Q: A methionine sits amid a mostly helical patch of the target, a bacterial heme-degrading domain-containing protein. The binder is a nanobody, numbered sequentially along its chain.

The target: MDAQVDMLLAQESKLQFSSFSFEDGVSVGLDLLDRARLDKLPVVVDVFAYGQQLFHAALPRSQADNGEWVARKRRTVLRFSHSSLYMGTYCKSIGMELDQKYYLPPCTYASQGGGFPILLRDGGVIGVVTVSGLAEEDDHALVVAALEAHLTKQQ

The starting nanobody: QVQLVEYGGGSVQAGGYLRLSCVASGSTFSIYYMGWYRQAPGKERELVASIFSNGITYYADSVKGRFTISRDNAKNTVYLQMNSLKPEDTAVYYCAAILLYGLYKSYWGQGTQVTVSS

Co-folded model of the target and the binder:
């Protein structure tokens, strides 16, 4: 049993919204930007929901490759309805690579943390919040922190 | 480094109750998630209950309504109140903790035996 896999699933269960508007998406993006700027983190921040990008910012010292990682992490989250860190951690726990287990084309999906589903309590996955530019667990933790803060404000 | 020690195991009759505690020591500031797991002889270790630093909890279906997890951050301790115990709850119970930053590193205690006799 892998406690990290269990924790990541429980995290998804607790981070669910009763509603999530375009303005919520922009607010989460701005909160992420503020957090990243405070610590001068070289990241790309992205909020995608309802079939479109609601927020995107690339901070100083981030690279164009970070944008490609955002896209790969987003695809993973939208395809599997789990955070990209969960998908990578789960696959590692069973000794497999994401592409191997699910027969994915190379270079298209990411098993690295930093993408997290926007979950509606009564409706499932409607989008993804993504960060790229740090170690995968730190990218993930940054996204989760912004979602936790926003959920607390909304309730 | 975090070290976890479980307390409160023992033998009890079916229908009885026990309260387990898990005391964390070391670099405990970053503890994000704590969980109770159990392993019966010949079976895989399974998650029983877990709690986040903000108090949100999770319970396995097999214990929901009978077990309660709680956390005292001042004492760096997590508790498992086990009521209406059944022989099927007999197992070694382990505490686990996950730190927030870095690699989400996990730590495990040594376990405490719980025996429920009919």
């Amino acid at each position: 049993m892998d406690a990290q896999v269990d924790m990541l699933l429980a995290q998804e269960s607790k981070l669910q919204f009763s509603s999530f508007s375009f303005e919520d998406g922009v607010s989460v993006g701005l909160d992420l930007l503020d957090r990243a700027r405070l610590d001068k983190l070289p990241v790309v921040v992205d909020v995608f929901a309802y079939g479109q990008q609601l927020f995107h910012a690339a901070l100083p010292r981030s690279q164009a490759d970070n944008g490609e990682w955002v896209a790969r992490k987003r695809r993973t989250v939208l395809r599997f309805s789990h955070s990209s860190l969960y998908m990578g951690t789960y696959c590692k726990s069973i000794g497999m690579e994401l592409d191997q287990k699910y027969y994915l084309p190379p270079c298209t999906y990411a098993s690295q943390g930093g993408g997290f589903p926007i979950l509606l309590r009564d409706g499932g996955v409607i989008g993804v919040v993504t960060v790229s530019g740090l170690a995968e667990e730190d990218d993930h933790a940054l996204v989760v922190a912004a979602l936790e803060a926003h959920l607390t404000k909304q309730q | 480094q975090v070290q976890l020690v479980e307390y409160g195991g023992g033998s009890v009759q079916a229908g009885g109750y026990l309260r387990l505690s898990c005391v964390a020591s070391g670099s405990t500031f970053s503890i994000y998630y704590m969980g109770w797991y159990r392993q019966a002889p010949g079976k895989e270790r399974e998650l029983v209950a877990s709690i986040f630093s903000n108090g949100i909890t999770y319970y396995a279906d097999s214990v929901k309504g009978r077990f309660t997890i709680s956390r005292d951050n001042a004492k760096n301790t997590v508790y498992l109140q086990m009521n209406s115990l059944k022989p099927e709850d007999t197992a070694v119970y382990y505490c686990a903790a996950i730190l927030l930053y870095g690699l989400y590193k996990s730590y495990w205690g040594q376990g405490t035996q719980v025996t429920v006799s009919s």

What kind of evidence is there?

A: Every structure and binding outcome here is predicted by computer, not measured. Each mutant is compared with the baseline, the best design so far.

Q: The binder's Tyr33, in CDR1, rests against that methionine, the target's Met7. Does Y33R weaken the interaction?

A: Yes, it is predicted to weaken greatly, and no reliable pose emerges. A flexible, charged arginine is probably a poor substitute for a flat ring beside a greasy methionine.

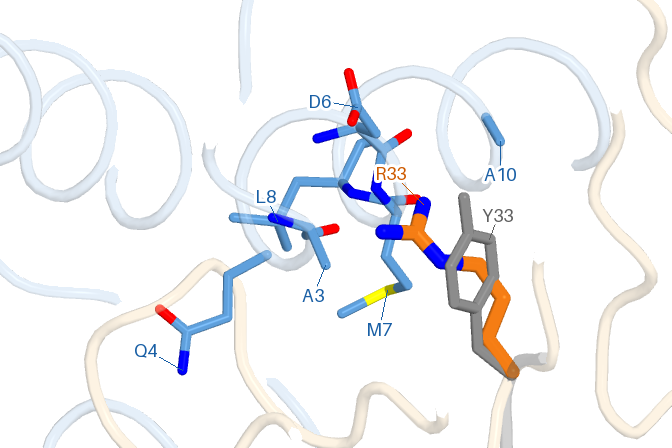
Y33R overlaid on the earlier pose near the target's Asp6 and Met7, with the old side chain gray, the new one orange and target residues blue. Here and below, any dashes link polar atoms that lie close in one sampled model; the text counts only contacts that most of the models share.

Q: Ile98, in CDR3, nestles against the target's Ala3, Gln4 and Met7. Good or bad for binding: I98T?

A: Very bad, by prediction, with the binder's placement left uncertain. Threonine keeps the branched shape but likely brings a hydroxyl to a spot that prefers hydrocarbon.

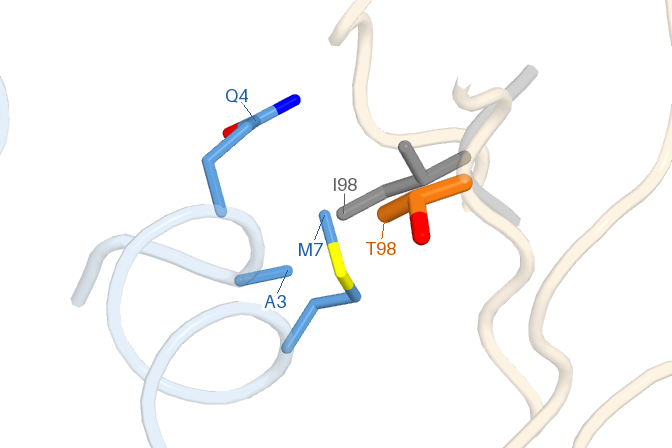
I98T with the target's Ala3, Gln4 and Met7.

Q: Tyr32, in CDR1, touches the target's Met7 and hydrogen-bonds to its Gln11 and Glu148. What is the expected affinity change for Y32V?

A: A large decrease, without a trustworthy pose. Valine is short and has no hydroxyl, so it presumably gives up both the hydrogen bonding and some packing.

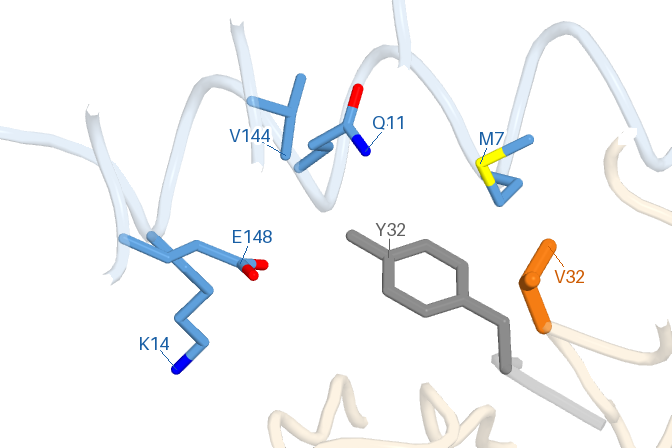
Y32V with the target's Met7, Gln11 and Glu148.

Q: Back at Tyr33, against the target's Met7, does the Y33W mutant hold on more tightly?

A: Seemingly yes, in the prediction. Tryptophan keeps the Met7 contact and also reaches the target's Asp6, so its broader ring may help here. Y33W enters the baseline.

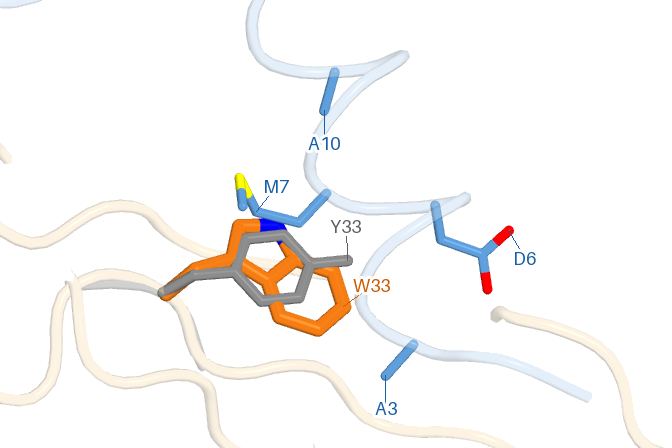
Y33W with the target's Asp6 and Met7.

Q: Can I98Y, replacing the isoleucine that meets the target's Ala3, Gln4 and Met7, out-bind the baseline?

A: No, it is predicted to fall short. The tyrosine hydrogen-bonds to Gln4 and still touches Met7, but loses Ala3. The binder's Tyr104 also leaves the target's Leu85 and gains a hydrogen bond to its Asp138. The bulky ring seems to disturb packing that new polar contacts cannot repay.

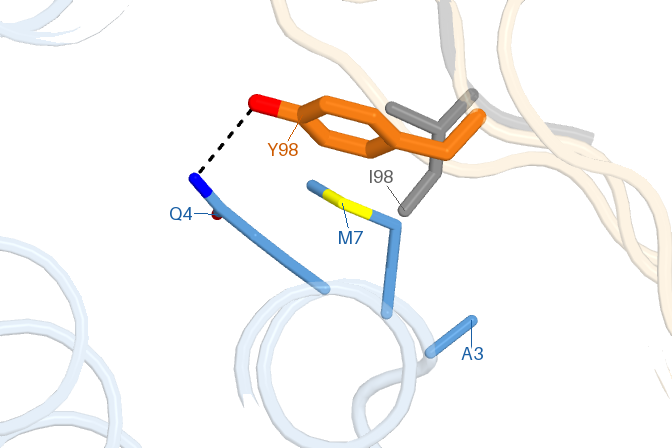
I98Y with the target's Ala3, Gln4 and Met7.

Q: In CDR3, Gly102 grazes the target's Glu137, and Tyr104 lies against its Leu85. Do G102Y and Y104R together weaken the interaction?

A: Yes, the modelled interaction weakens. The pose shifts, Tyr102 finds no lasting partner, and Arg104 forms salt bridges with the target's Glu136 and Glu137, plus a backbone hydrogen bond to its Gln4. Losing the ring on Leu85 or the glycine's flexibility could be responsible; the pair cannot be separated.

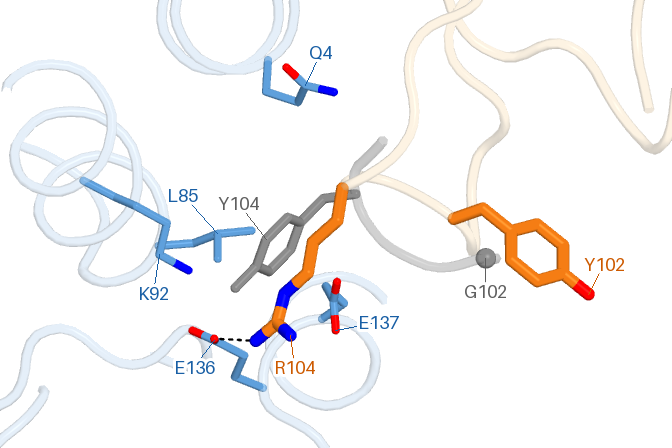
Y104R and G102Y with the target's Leu85, Glu136 and Glu137.

Q: Phe52, in CDR2, spans the target's Met7, Ala10, Gln11 and Lys14. Good or bad for binding: F52I?

A: Very bad, the prediction says, and no dependable pose remains. Isoleucine is hydrophobic too, but probably cannot cover this stretch of helix as the phenyl ring does.

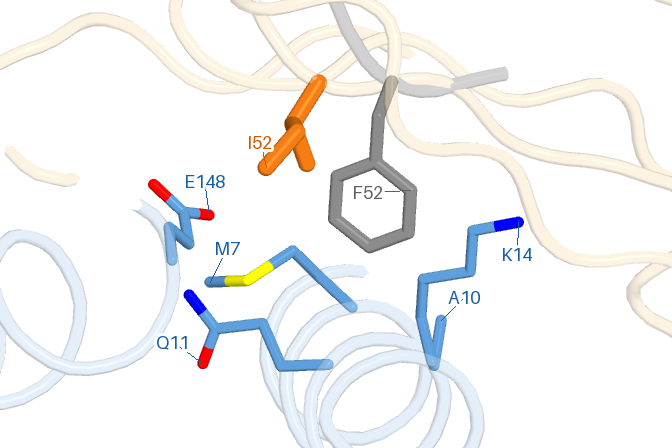
F52I with the target's Met7, Ala10, Gln11 and Lys14.

Q: Tyr101, in CDR3, leans on the target's Ala141. What is the expected affinity change for Y101H?

A: None to speak of. Histidine makes no persistent contact, which suggests that the Ala141 contact adds little in this design. The baseline keeps tyrosine.

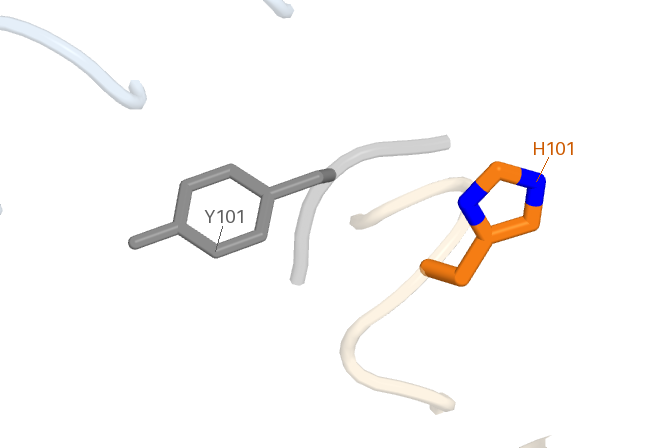
Y101H with the old binder overlaid on the new pose and no target residue near enough to draw.

Q: Asn54, in CDR2, only brushes the target's Lys14, while Tyr104 sits on its Leu85. Does the mutant with N54D and Y104F hold on more tightly?

A: Seemingly yes, by a large predicted margin. Asp54 forms a salt bridge with Lys14. Phe104 packs against the target's Leu85 and Glu137, and its backbone hydrogen-bonds to Gln4. Charge pairing and a more hydrophobic ring are both plausible contributors, though neither is tested alone. Both replacements join the baseline.

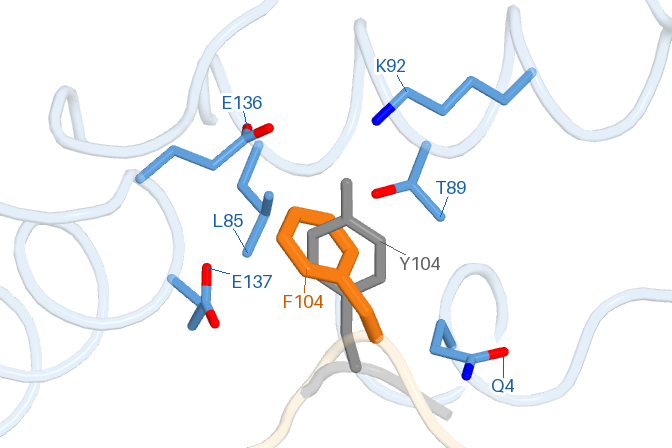
Y104F with the target's Gln4, Leu85 and Glu137.

Q: Tyr58, in CDR2, has no regular contact, and Ile98 touches the target's Ala3, Gln4 and Met7. Can Y58D with I98L out-bind the baseline?

A: No, the prediction is a tie, and neither is kept. Leucine preserves those contacts and Asp58 skims the target's Ala10, while the binder's Tyr37 and Trp108 lose Ala3. A similar aliphatic residue appears tolerable at 98, although the replacements could offset each other.

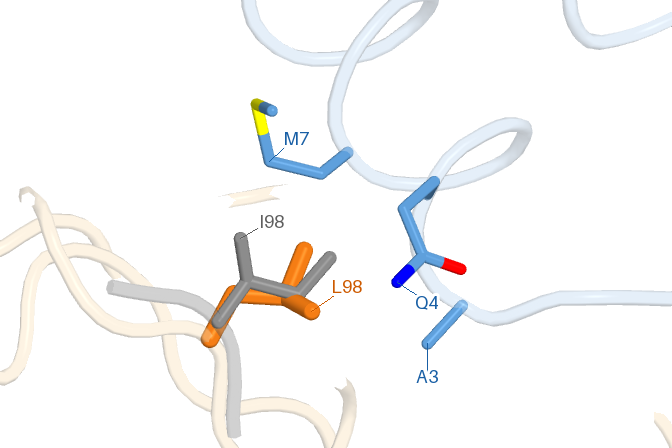
I98L with the target's Ala3, Gln4 and Met7.

Q: Trp33 covers the target's Asp6 and Met7. Does W33K weaken the interaction?

A: Yes, severely in the prediction, which settles on no convincing pose. Lysine could in principle pair with Asp6, but as with arginine, a positive chain apparently cannot replace a ring on Met7.

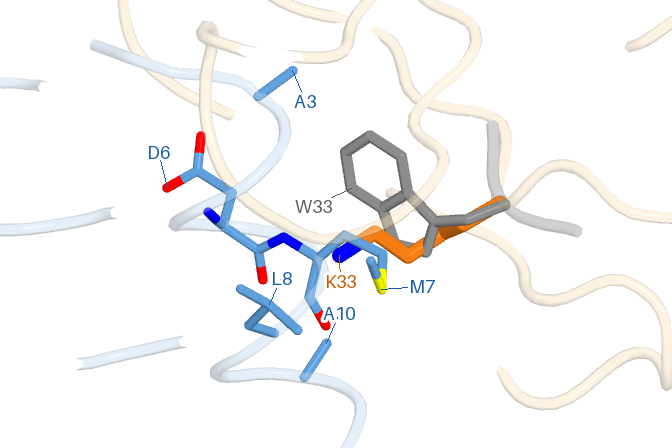
W33K overlaid on the earlier pose near the target's Asp6 and Met7.

Q: Ile98 still meets the target's Ala3, Gln4 and Met7. Good or bad for binding: I98Y, now alongside Asp54 and Phe104?

A: Very bad, as modelled. Tyrosine again gains a hydrogen bond to Gln4 and loses Ala3. The binder's Phe52 comes off Met7, and its Phe104 moves to the target's Asp138, abandoning Leu85 and the backbone bond to Gln4. Excess bulk probably pushes the neighbors out of place.

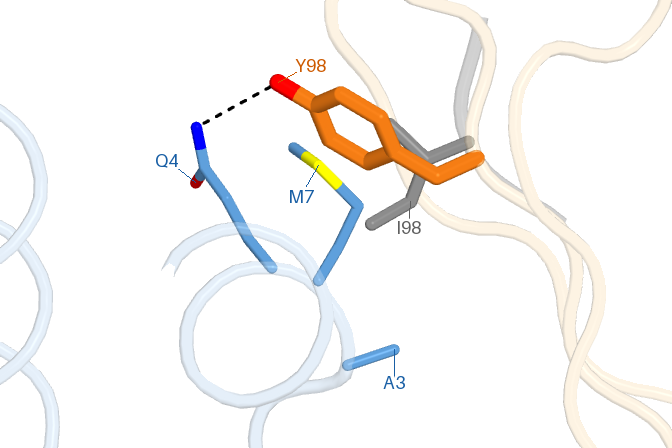
I98Y with the target's Ala3, Gln4 and Met7.

Q: Ser106, in CDR3, lightly touches the target's Ala3 and Gln4. What is the expected affinity change for S106D?

A: A large decrease, with no credible pose. Aspartate may be crowded here, or repelled by the target's nearby Asp2. Even a faint contact can mark a sensitive position.

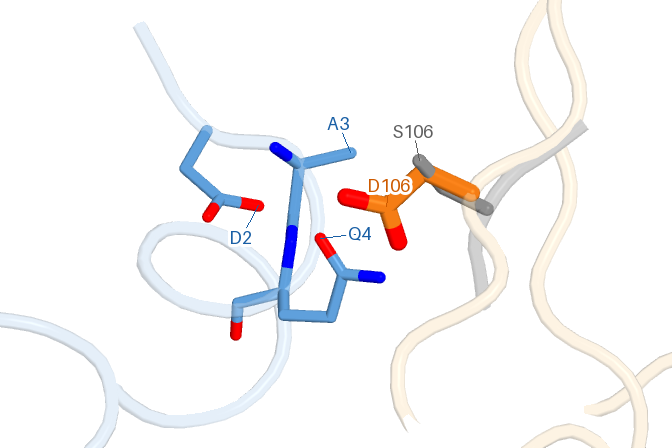
S106D overlaid on the earlier pose near the target's Asp2, Ala3 and Gln4.

Q: Asp54 pairs with the target's Lys14, and Ile98 rests on its Ala3, Gln4 and Met7. Does the mutant with D54E and I98N hold on more tightly?

A: Seemingly not; its predicted grip loosens greatly. Glu54 loses the salt bridge and sits near the target's like-charged Glu148, while Asn98 hardly reaches the isoleucine's partners. Either could hurt, and a polar residue at 98 echoes the threonine result.

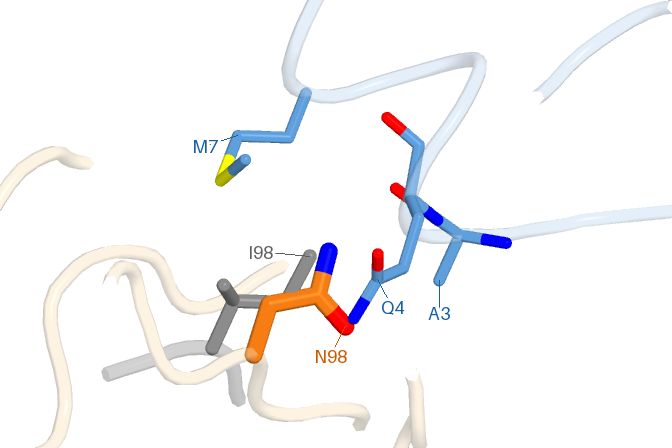
I98N with the target's Ala3, Gln4 and Met7.

Q: Can F52W, enlarging the ring that lies along the target's Met7, Ala10, Gln11 and Lys14, out-bind the baseline?

A: No, it falls far short in the prediction. Tryptophan touches the same residues, so the contacts do not explain the drop. Taken with F52I, it suggests a need for phenylalanine's particular shape.

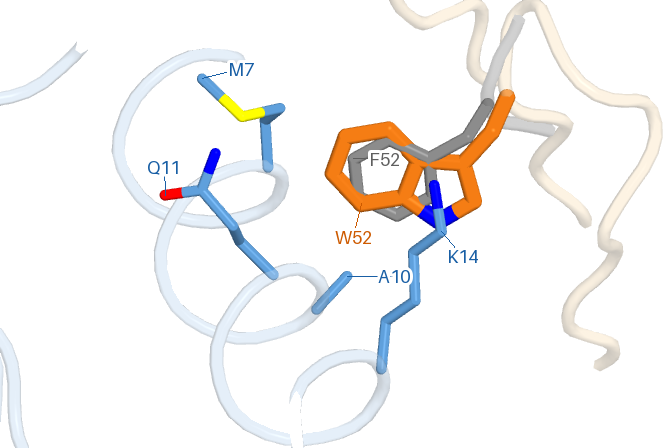
F52W with the target's Met7, Ala10, Gln11 and Lys14.

Q: W33Y restores the original residue where tryptophan touches the target's Asp6 and Met7. Does it weaken the interaction?

A: No, the predicted interaction tightens. Tyrosine touches only Met7, and the binder's Phe104 loses its backbone bond to the target's Gln4, so the contacts offer no explanation. The preferred ring may depend on the rest of the binder, which now carries Asp54 and Phe104. Tyr33 returns to the baseline.

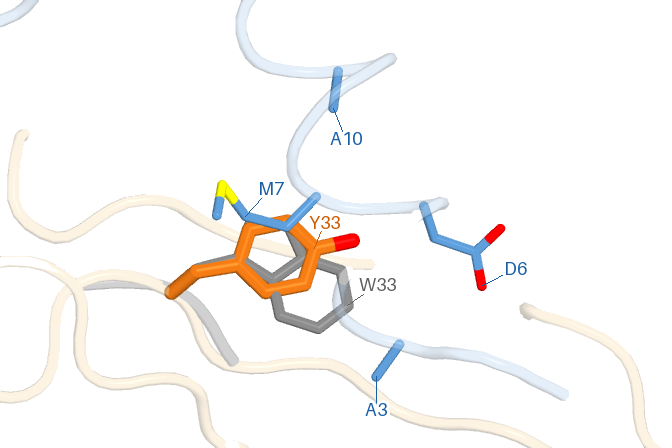
W33Y with the target's Asp6 and Met7.

Q: Good or bad for binding: I98V, trimming a carbon from the side chain against the target's Ala3, Gln4 and Met7?

A: Good, by prediction. Valine keeps those contacts, the binder's Arg45 and Trp108 now reach the target's Met1, and its Phe104 reaches Leu8. A smaller residue that stays nonpolar, unlike the similarly shaped threonine, may let the surfaces settle closer. I98V is carried forward.

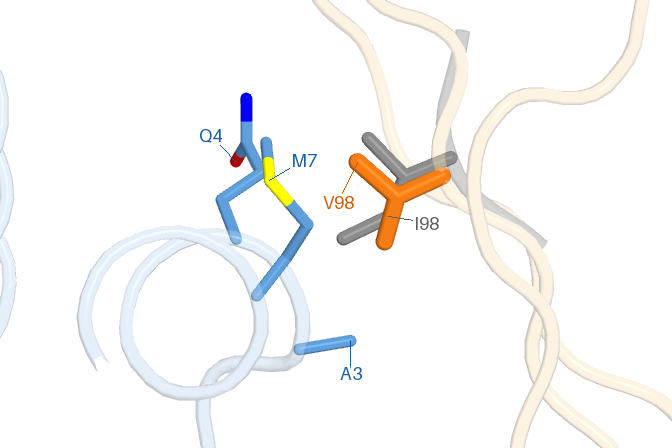
I98V with the target's Ala3, Gln4 and Met7.

Q: Ile56, in CDR2, lies against the target's Lys14. What is the expected affinity change for I56V?

A: None to speak of. Valine keeps the contact, so the extra carbon seems dispensable. The baseline retains isoleucine.

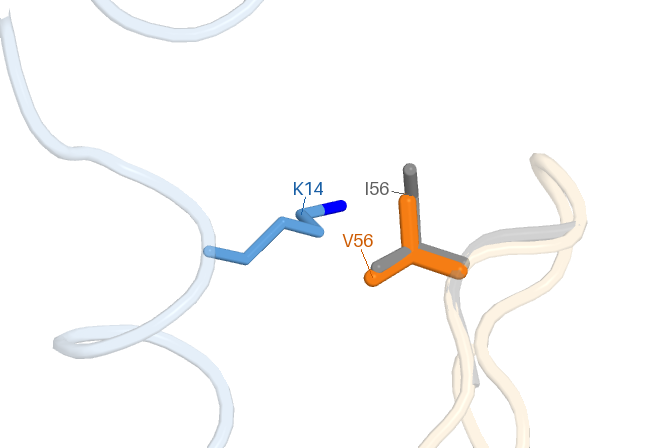
I56V with the target's Lys14.

Q: Which design comes out best overall?

A: The one carrying N54D, I98V and Y104F. It is predicted to bind far better than the starting nanobody, with a confidently modelled interface.

Its sequence: QVQLVEYGGGSVQAGGYLRLSCVASGSTFSIYYMGWYRQAPGKERELVASIFSDGITYYADSVKGRFTISRDNAKNTVYLQMNSLKPEDTAVYYCAAVLLYGLFKSYWGQGTQVTVSS

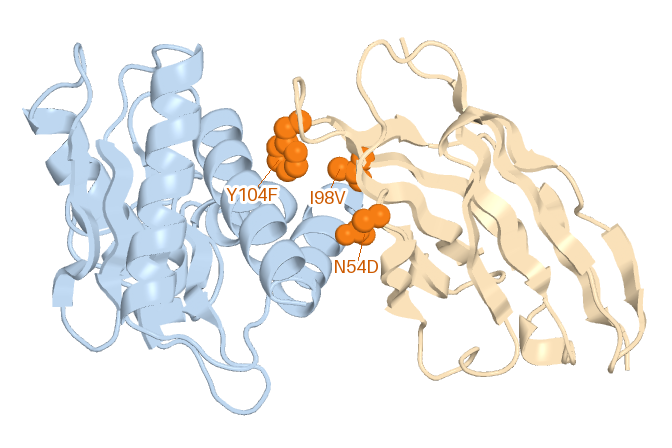
The whole final complex, with the target pale blue, the binder pale orange and side chains that differ from the start as orange spheres.

Q: What does this target want from a binder?

A: The predictions favor surrounding the target's Met7 with rings and a compact hydrophobic residue. On the binder, that means tyrosine at 32, which also hydrogen-bonds to the target's Gln11 and Glu148, an aromatic at 33, phenylalanine at 52 and valine at 98. As a pair, they favor Asp54 opposite the target's Lys14 and Phe104 against its Leu8 and Leu85. The binder's framework residues Tyr37, Arg45, Leu47 and Trp108 cover the start of the target's chain, although no replacement tests them. Binder positions 56 and 101 tolerate the conservative changes tried.

The predictions disfavor valine at binder position 32, positive charge at 33, a smaller or larger residue at 52, polar or bulky side chains at 98, and aspartate in place of the small serine at 106. They also give little reward to new hydrogen bonds or salt bridges that come at the expense of hydrophobic packing.